# Designing a minibinder against NblA, change by change

The target is the phycobilisome degradation protein NblA from Cyanophyceae.

Target sequence: MTDNPSTLRMEQQFRLKMLGDAVKGASHEQLEELFLEASRQLMLKDNWIHQMFRECHFSGFPGLKKST

Starting binder, 85 residues: GPNSSKNIAKVAILLFQILVETMADDIDLFREMDGVDEEDVERLIEPFLSIVEEFVEVVKEKGGISDEEAEAMIEYAKNVLRRKR

In silico complex, binder last:
Amino acid sequence: MTDNPSTLRMEQQFRLKMLGDAVKGASHEQLEELFLEASRQLMLKDNWIHQMFRECHFSGFPGLKKST
Amino acid sequence: GPNSSKNIAKVAILLFQILVETMADDIDLFREMDGVDEEDVERLIEPFLSIVEEFVEVVKEKGGISDEEAEAMIEYAKNVLRRKR
Repeated sequence: MTDNPSTLRMEQQFRLKMLGDAVKGASHEQLEELFLEASRQLMLKDNWIHQMFRECHFSGFPGLKKST
Repeated sequence: GPNSSKNIAKVAILLFQILVETMADDIDLFREMDGVDEEDVERLIEPFLSIVEEFVEVVKEKGGISDEEAEAMIEYAKNVLRRKR
């Protein structure tokens, strides 16, 4: 993240706002299923990112550019 | 009614867009790391697309999208994740 990583970028904020508006029209049961599937995918994505980072670490530490 | 398949499909498509965009950001960061080549990048893209395909299948079963819409979502993800920025 090149900006503040604790805040959303403008396009991310827009998508979250649209999602918030859309969920108001959906049933609780359907939202539960989507919430669980999205959560599962978030965890799987994170697993793969960590795996790739570990593999690059074994080739020598790949440099993420550090500001401090 | 309040359980309109259009409403849940809209939610699912918005969730899909958030997921794919964060994956694209992750891929962009990975490409910038020293020692990462295109084969390394493809090794990350492949499981990301598998995750996307599983999400789209759930949306198809539960969210009321057509096979054509599902195919379009998958093609969108392929284009976004493989596009160099």

Every structure and every verdict on binding below comes from computation; none of it has been measured in a laboratory.

## P2F, D26L and M33F

Were the binder to take on P2F and D26L in helix 1 and M33F in the loop after it, the predicted result would be a large loss of binding. The baseline stays the starting design. There, P2 has no steady contact, D26 forms a salt bridge with the target's K45 and rests on I49, and M33 sits against P62. The model cannot place the variant reliably, so its new contacts are unknown. Losing the charge that pairs with K45 may contribute, but the three changes are not separated.

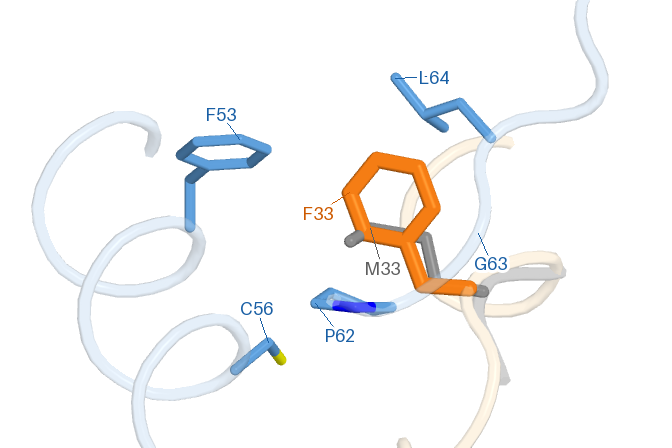
Close-up of M33F, laid onto the earlier design's pose, with the old side chain in gray, the new one in orange and target residues F53, C56, P62, G63 and L64 in blue. The close-ups each come from a single predicted structure, whose polar contacts are dashed; the text counts only contacts that most of the models share.

## E21A, F30D and L44H

The status of E21A and F30D in helix 1 with L44H in helix 2: predicted affinity falls far below the baseline, which is kept. In the baseline, E21 pairs with R15 of the target, F30 lies against M52 and C56, and L44 covers W48, I49 and M52. No dependable pose emerges for the variant. A likely reason is that aspartate and histidine are poorly suited to such greasy surroundings, though the lost E21 charge could matter too.

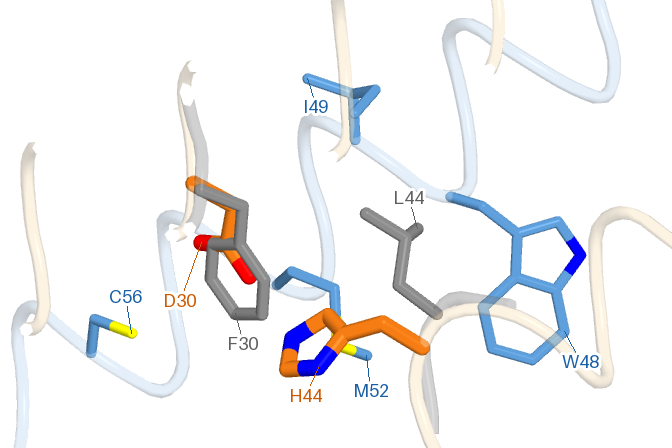
Close-up of L44H and F30D, laid onto the earlier design's pose, with target residues W48, I49, M52 and C56.

## I51N

Swapping in I51N, a single change in helix 2, is predicted to leave the binder a stronger binder of the target, and the variant becomes the baseline. I51 touches Q41 and L44, and its backbone hydrogen-bonds to Q41. N51 keeps that backbone bond and the contact with L44 but gives up its packing on Q41. Elsewhere, M33 now meets F53. The contacts explain the gain only partly; perhaps a large greasy side chain is simply not needed beside polar Q41.

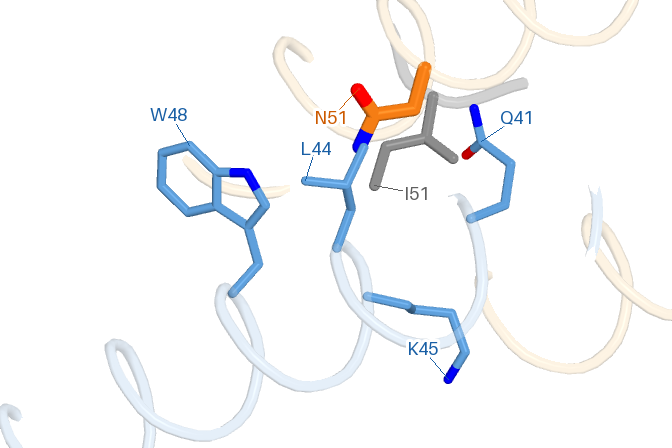
Close-up of I51N, with target residues Q41, L44, K45 and W48.

## L14W, I18M, M33K and K62D

Were the binder to take on L14W and I18M in helix 1, M33K in the loop and K62D in helix 2, the expected result would be a large loss of binding. The I51N baseline stands. In it, L14 packs against M18 and L19, I18 only grazes R15 and L19, M33 meets F53, and K62 forms a salt bridge with E33. The variant has no trustworthy pose. K62D sets a negative charge where the target is already negative, a plausible part of the problem, but not one this group isolates.

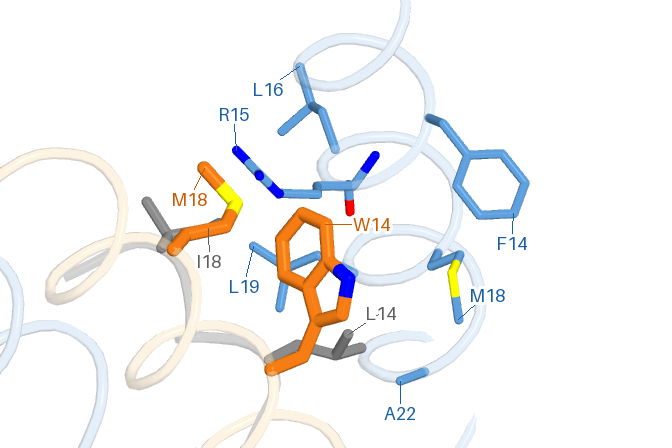
Close-up of L14W and I18M, laid onto the earlier design's pose, with target residues F14, R15, L16, M18, L19 and A22.

## T22A, L29M and D40Q

The status of T22A and L29M in helix 1 with D40Q in helix 2: predicted affinity improves over the baseline, and the variant replaces it. T22 has only a marginal contact with K45, while A22 packs against it. L29 touches nothing steadily, whereas M29 reaches I49 and F53. D40 has no steady contact and Q40 just grazes M52. F48 loses I49 in exchange. Methionine's longer side chain may help by covering more of the greasy surface, but credit belongs to the group.

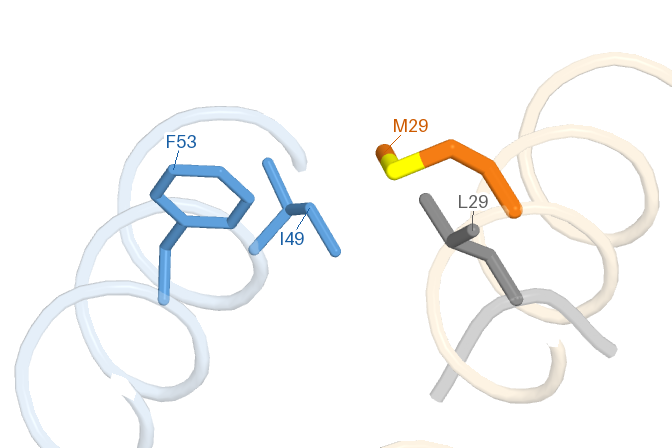
Close-up of L29M, with target residues I49 and F53.

## L44W

Swapping in L44W, alone in helix 2, is predicted to leave a weaker binder of the target, so the baseline stays. L44 packs on W48, I49 and M52. W44 keeps M52 but turns to E55 and C56, adding a hydrogen bond with E55. Around it, M29 loses I49, M33 loses F53 and F48 loses K45, while S4 and Q40 gain hydrogen bonds to Q30 and E55. The larger ring probably disturbs a fit that leucine suits, and the extra polar contacts do not make up for it.

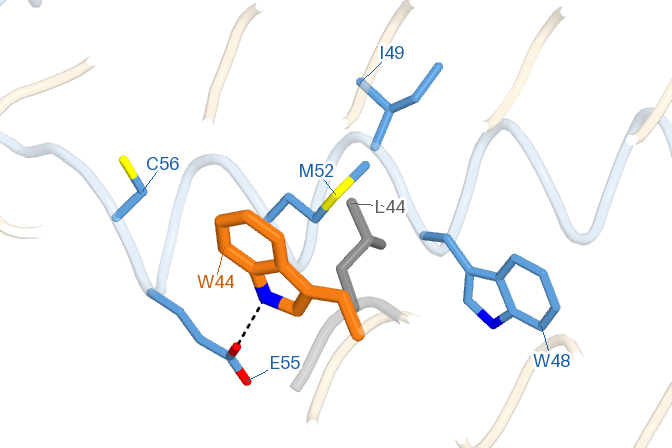
Close-up of L44W, with target residues W48, I49, M52, E55 and C56.

## I18L and F30Y

Were the binder to take on I18L and F30Y, both in helix 1, the predicted result would be a loss of binding. The baseline is unchanged. I18 packs against R15, a contact L18 lacks. F30 and Y30 both lie on M52 and C56, but M29 lets go of I49. Tyrosine's added hydroxyl may be unwelcome in this greasy patch, although the pair leaves its share unresolved.

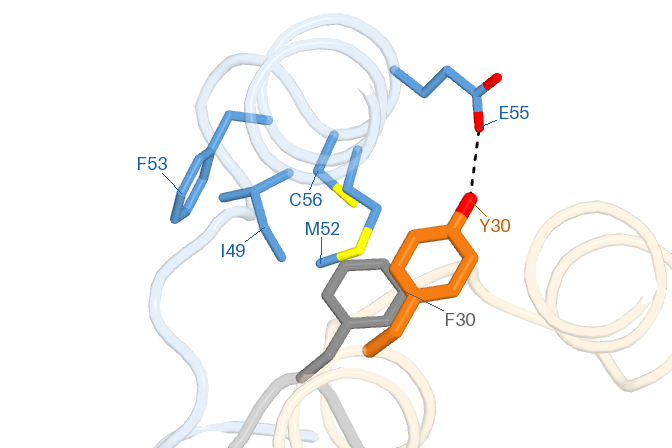
Close-up of F30Y, with target residues I49, M52, F53, E55 and C56.

## P2K, L19Y, A22N and F30L

The status of P2K, L19Y, A22N and F30L, all in helix 1: predicted affinity is much diminished, and the baseline holds. K2, like P2, finds no steady partner. L19 packs on Q41; Y19 adds hydrogen bonds there and touches K45. A22 packs on K45, while N22 hydrogen-bonds to it. F30 covers M52 and C56, whereas L30 covers M52 and F58. D26 and M29 both lose I49. Several contacts are gained, so they do not explain so large a drop.

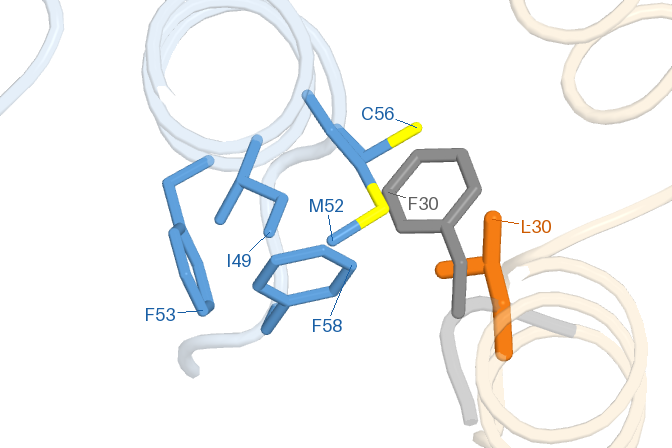
Close-up of F30L, with target residues I49, M52, F53, C56 and F58.

## N7S, K10R and D26Q

Swapping in N7S, K10R and D26Q, again all in helix 1, is predicted to leave a far weaker binder of the target. The baseline remains. S7 preserves N7's hydrogen bond to the backbone of G25, and R10 packs on A22 just as K10 does. The clearest difference is at 26, where aspartate's salt bridge with K45 becomes a neutral hydrogen bond. Losing that charge pairing is a reasonable suspect, though not a proven one.

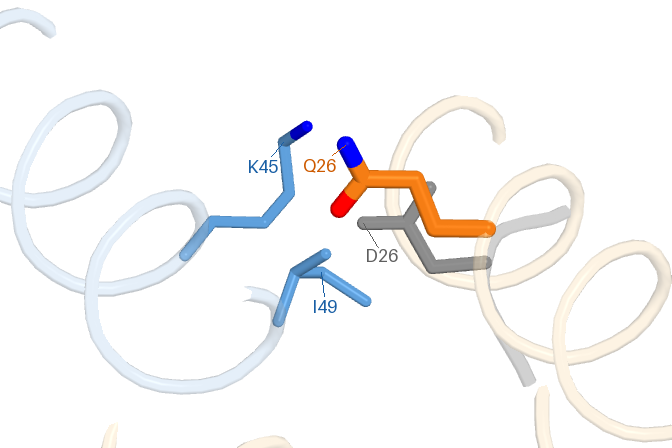
Close-up of D26Q, with target residues K45 and I49.

## L19F, P47M, F48Y and E54F

Were the binder to take on L19F in helix 1 and P47M, F48Y and E54F in helix 2, the modelled result would be a loss of binding. The baseline stays. F19 keeps Q41 and adds A38 and L42. M47 stays on W48 as P47 does, and Y48 stays on K45 and W48 as F48 does. E54, however, has a salt bridge with R40, and F54 merely packs on R40 and E37. That lost charge pair may weigh on the group, as may contacts lost by A22 and L44.

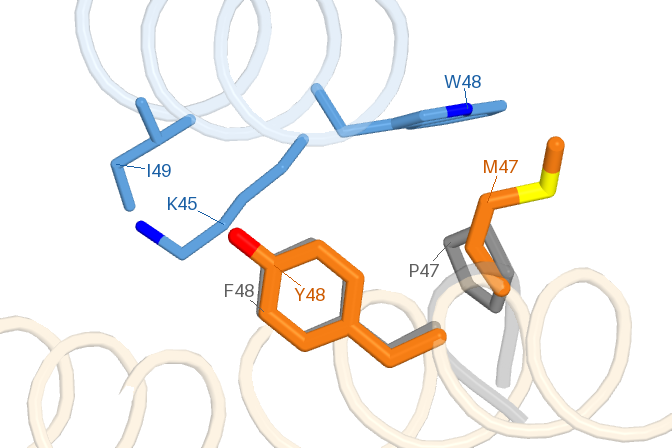
Close-up of F48Y and P47M, with target residues K45, W48 and I49.

## M23F, F48W and V59I

The status of M23F in helix 1 with F48W and V59I in helix 2: predicted affinity is diminished against the baseline, which is kept. M23 packs on K45, but F23 moves to W48. F48 packs on K45 and W48, while W48 of the binder only brushes Q41. V59 grazes L34 and I59 loses it. The whole binder shifts on the target, and M29 and L44 both lose I49. Tryptophan may be too bulky at 48, but the changes come together.

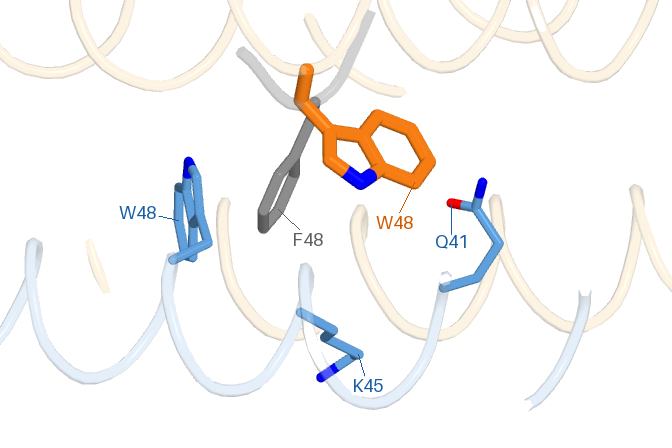
Close-up of F48W, with target residues Q41, K45 and W48.

## F48Y and V58F

Swapping in F48Y and V58F, both in helix 2, is predicted to leave a stronger binder of the target, and this variant becomes the baseline. Y48 keeps F48's packing on K45 and W48 and adds a hydrogen bond to the backbone of K45. V58 touches only E37, while F58 also reaches E33 and L34. L15 and A22 each lose a contact. The added bond and the larger aromatic surface are both plausible sources of the gain, which cannot be divided between them.

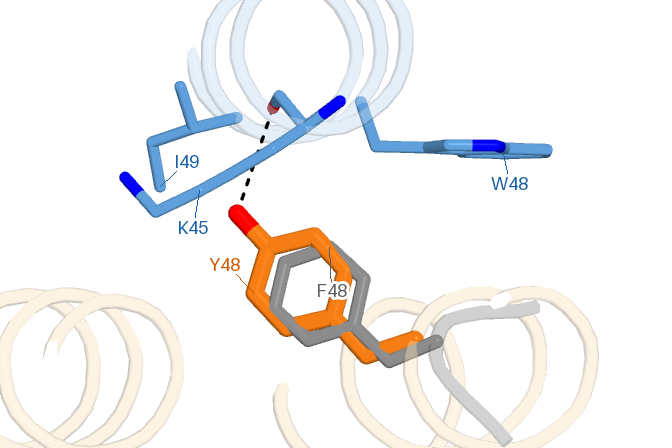
Close-up of F48Y, with target residues K45, W48 and I49.

## N3E, S4E, I8A and D25N

Were the binder to take on N3E, S4E, I8A and D25N, all in helix 1, the predicted result would be an improvement in binding. This variant is the new baseline. E3 grazes G25, and E4 packs on A26 and S27 where S4 barely met Q30. A8 keeps Q30 but drops L34, and N25 gives up D25's salt bridge with R9. S5 gains a hydrogen bond to Q30. With gains and losses mixed, the contacts give no clear reason.

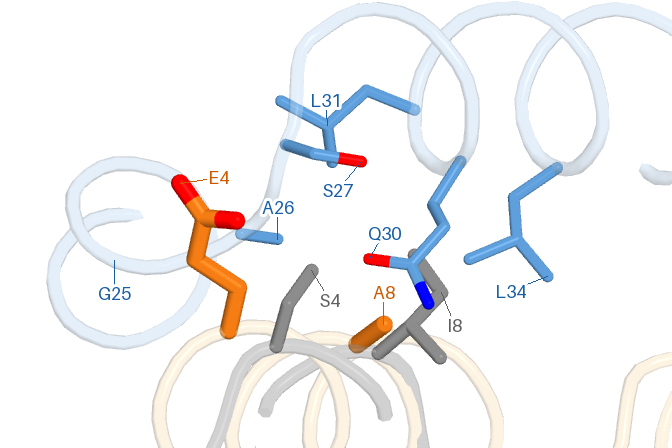
Close-up of I8A and S4E, with target residues G25, A26, S27, Q30, L31 and L34.

## D26W, Q40M and F55Y

The status of D26W in helix 1 with Q40M and F55Y in helix 2: predicted affinity drops far below the baseline, which stays. D26 holds K45 by a salt bridge and touches I49; W26 keeps I49, adds F53 and abandons K45. Q40 and M40 both make only faint contact, and Y55 packs on E37 and Q41 as F55 does. Losing the charge pair with K45 again looks costly, but it is not tested alone.

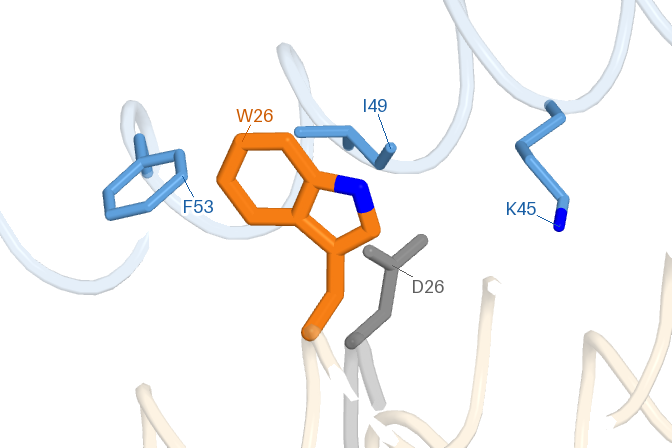
Close-up of D26W, with target residues K45, I49 and F53.

## N7A, A12G, N51L and E54Q

Swapping in N7A and A12G in helix 1 with N51L and E54Q in helix 2 is predicted to leave the binder about equally good, so the baseline is retained. A7 loses N7's hydrogen bond to the backbone of G25 but still packs there. G12 barely meets L34, which A12 packs on. L51 regains packing on Q41 and L44, and Q54 swaps the salt bridge with R40 for a hydrogen bond. Small gains and losses may simply cancel.

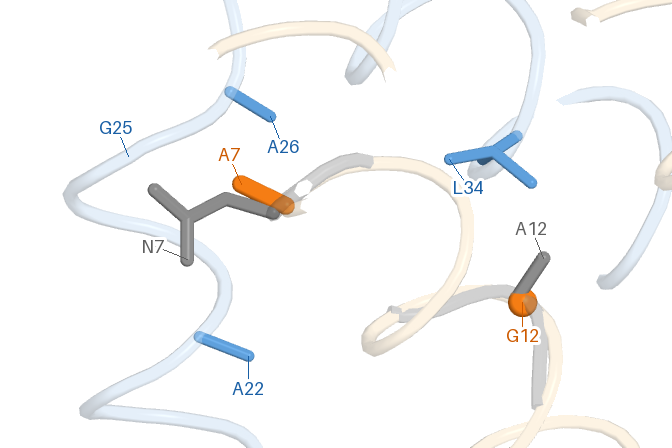
Close-up of N7A and A12G, with target residues A22, G25, A26 and L34.

## A8L, V11S and D26I

Were the binder to take on A8L, V11S and D26I, all in helix 1, the expected result would be a large loss of binding. The baseline stays. In it, A8 rests on Q30, V11 nestles among L19, A22, V23, L31 and L34, and D26 pairs with K45. The variant's pose is too uncertain to read. Polar serine amid greasy neighbors and the missing charge at 26 are both plausible causes.

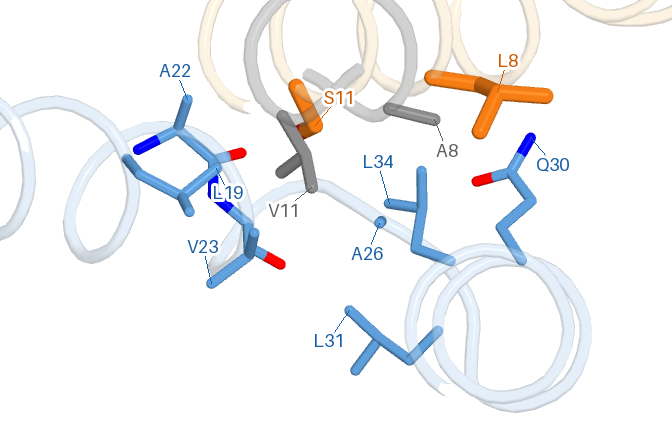
Close-up of V11S and A8L, laid onto the earlier design's pose, with target residues L19, A22, V23, A26, Q30, L31 and L34.

## The best design

The overall best is the variant that brought in N3E, S4E, I8A and D25N on top of the earlier gains. It is predicted to bind far more strongly than the starting design.

Final binder: GPEESKNAAKVAILLFQILVEAMANDIDMFREMDGVDEEQVERLIEPYLSNVEEFVEFVKEKGGISDEEAEAMIEYAKNVLRRKR

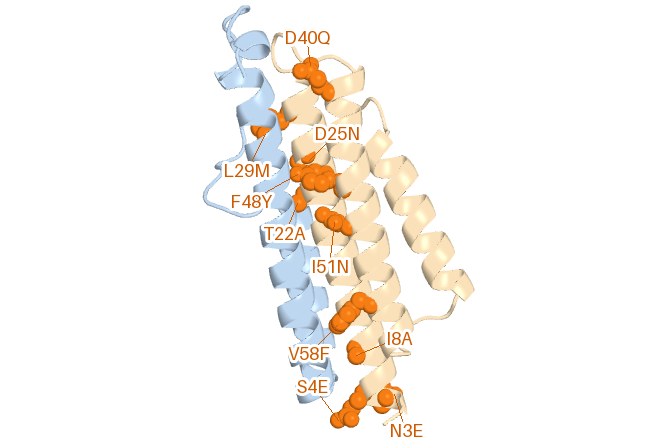
The whole final complex, with the target in pale blue, the binder in pale orange and the side chains that differ from the start as orange spheres.

## What this target wants from a binder

The predictions favor two helices that lay greasy side chains along the target and place charges at a few chosen points. In helix 1, V11 fits among L19, A22, V23, L31 and L34, M29 covers I49 and F53, and F30 covers M52 and C56. Aspartate, tyrosine and leucine at 30 all appear in weaker groups, so phenylalanine is the safer choice. In helix 2, L44 sits on W48, I49 and M52. Here tryptophan, tested alone, is predicted to weaken binding, so bulk is best avoided.

Charge matters most visibly at D26, opposite K45. Leucine, glutamine, tryptophan and isoleucine there all fall in much weaker groups, though never alone. K62 suits E33, and reversing its charge belongs to another much weaker group. At 54, opposite R40, glutamate or glutamine looks workable, while phenylalanine appears in a losing group.

Aromatic side chains have their place on helix 2: Y48 over K45 and W48, and F58 by E33 and E37. Y48 also occurs in a weaker group, so its benefit may depend on its companions. Position 51 tolerates asparagine, the one gain seen from a single change, and its backbone bond to Q41 survives either way. Alanine at 22 is favored over threonine only as part of a group. The predictions advise against polar side chains in the greasy patches, oversized rings at 44, and giving up the charge at 26.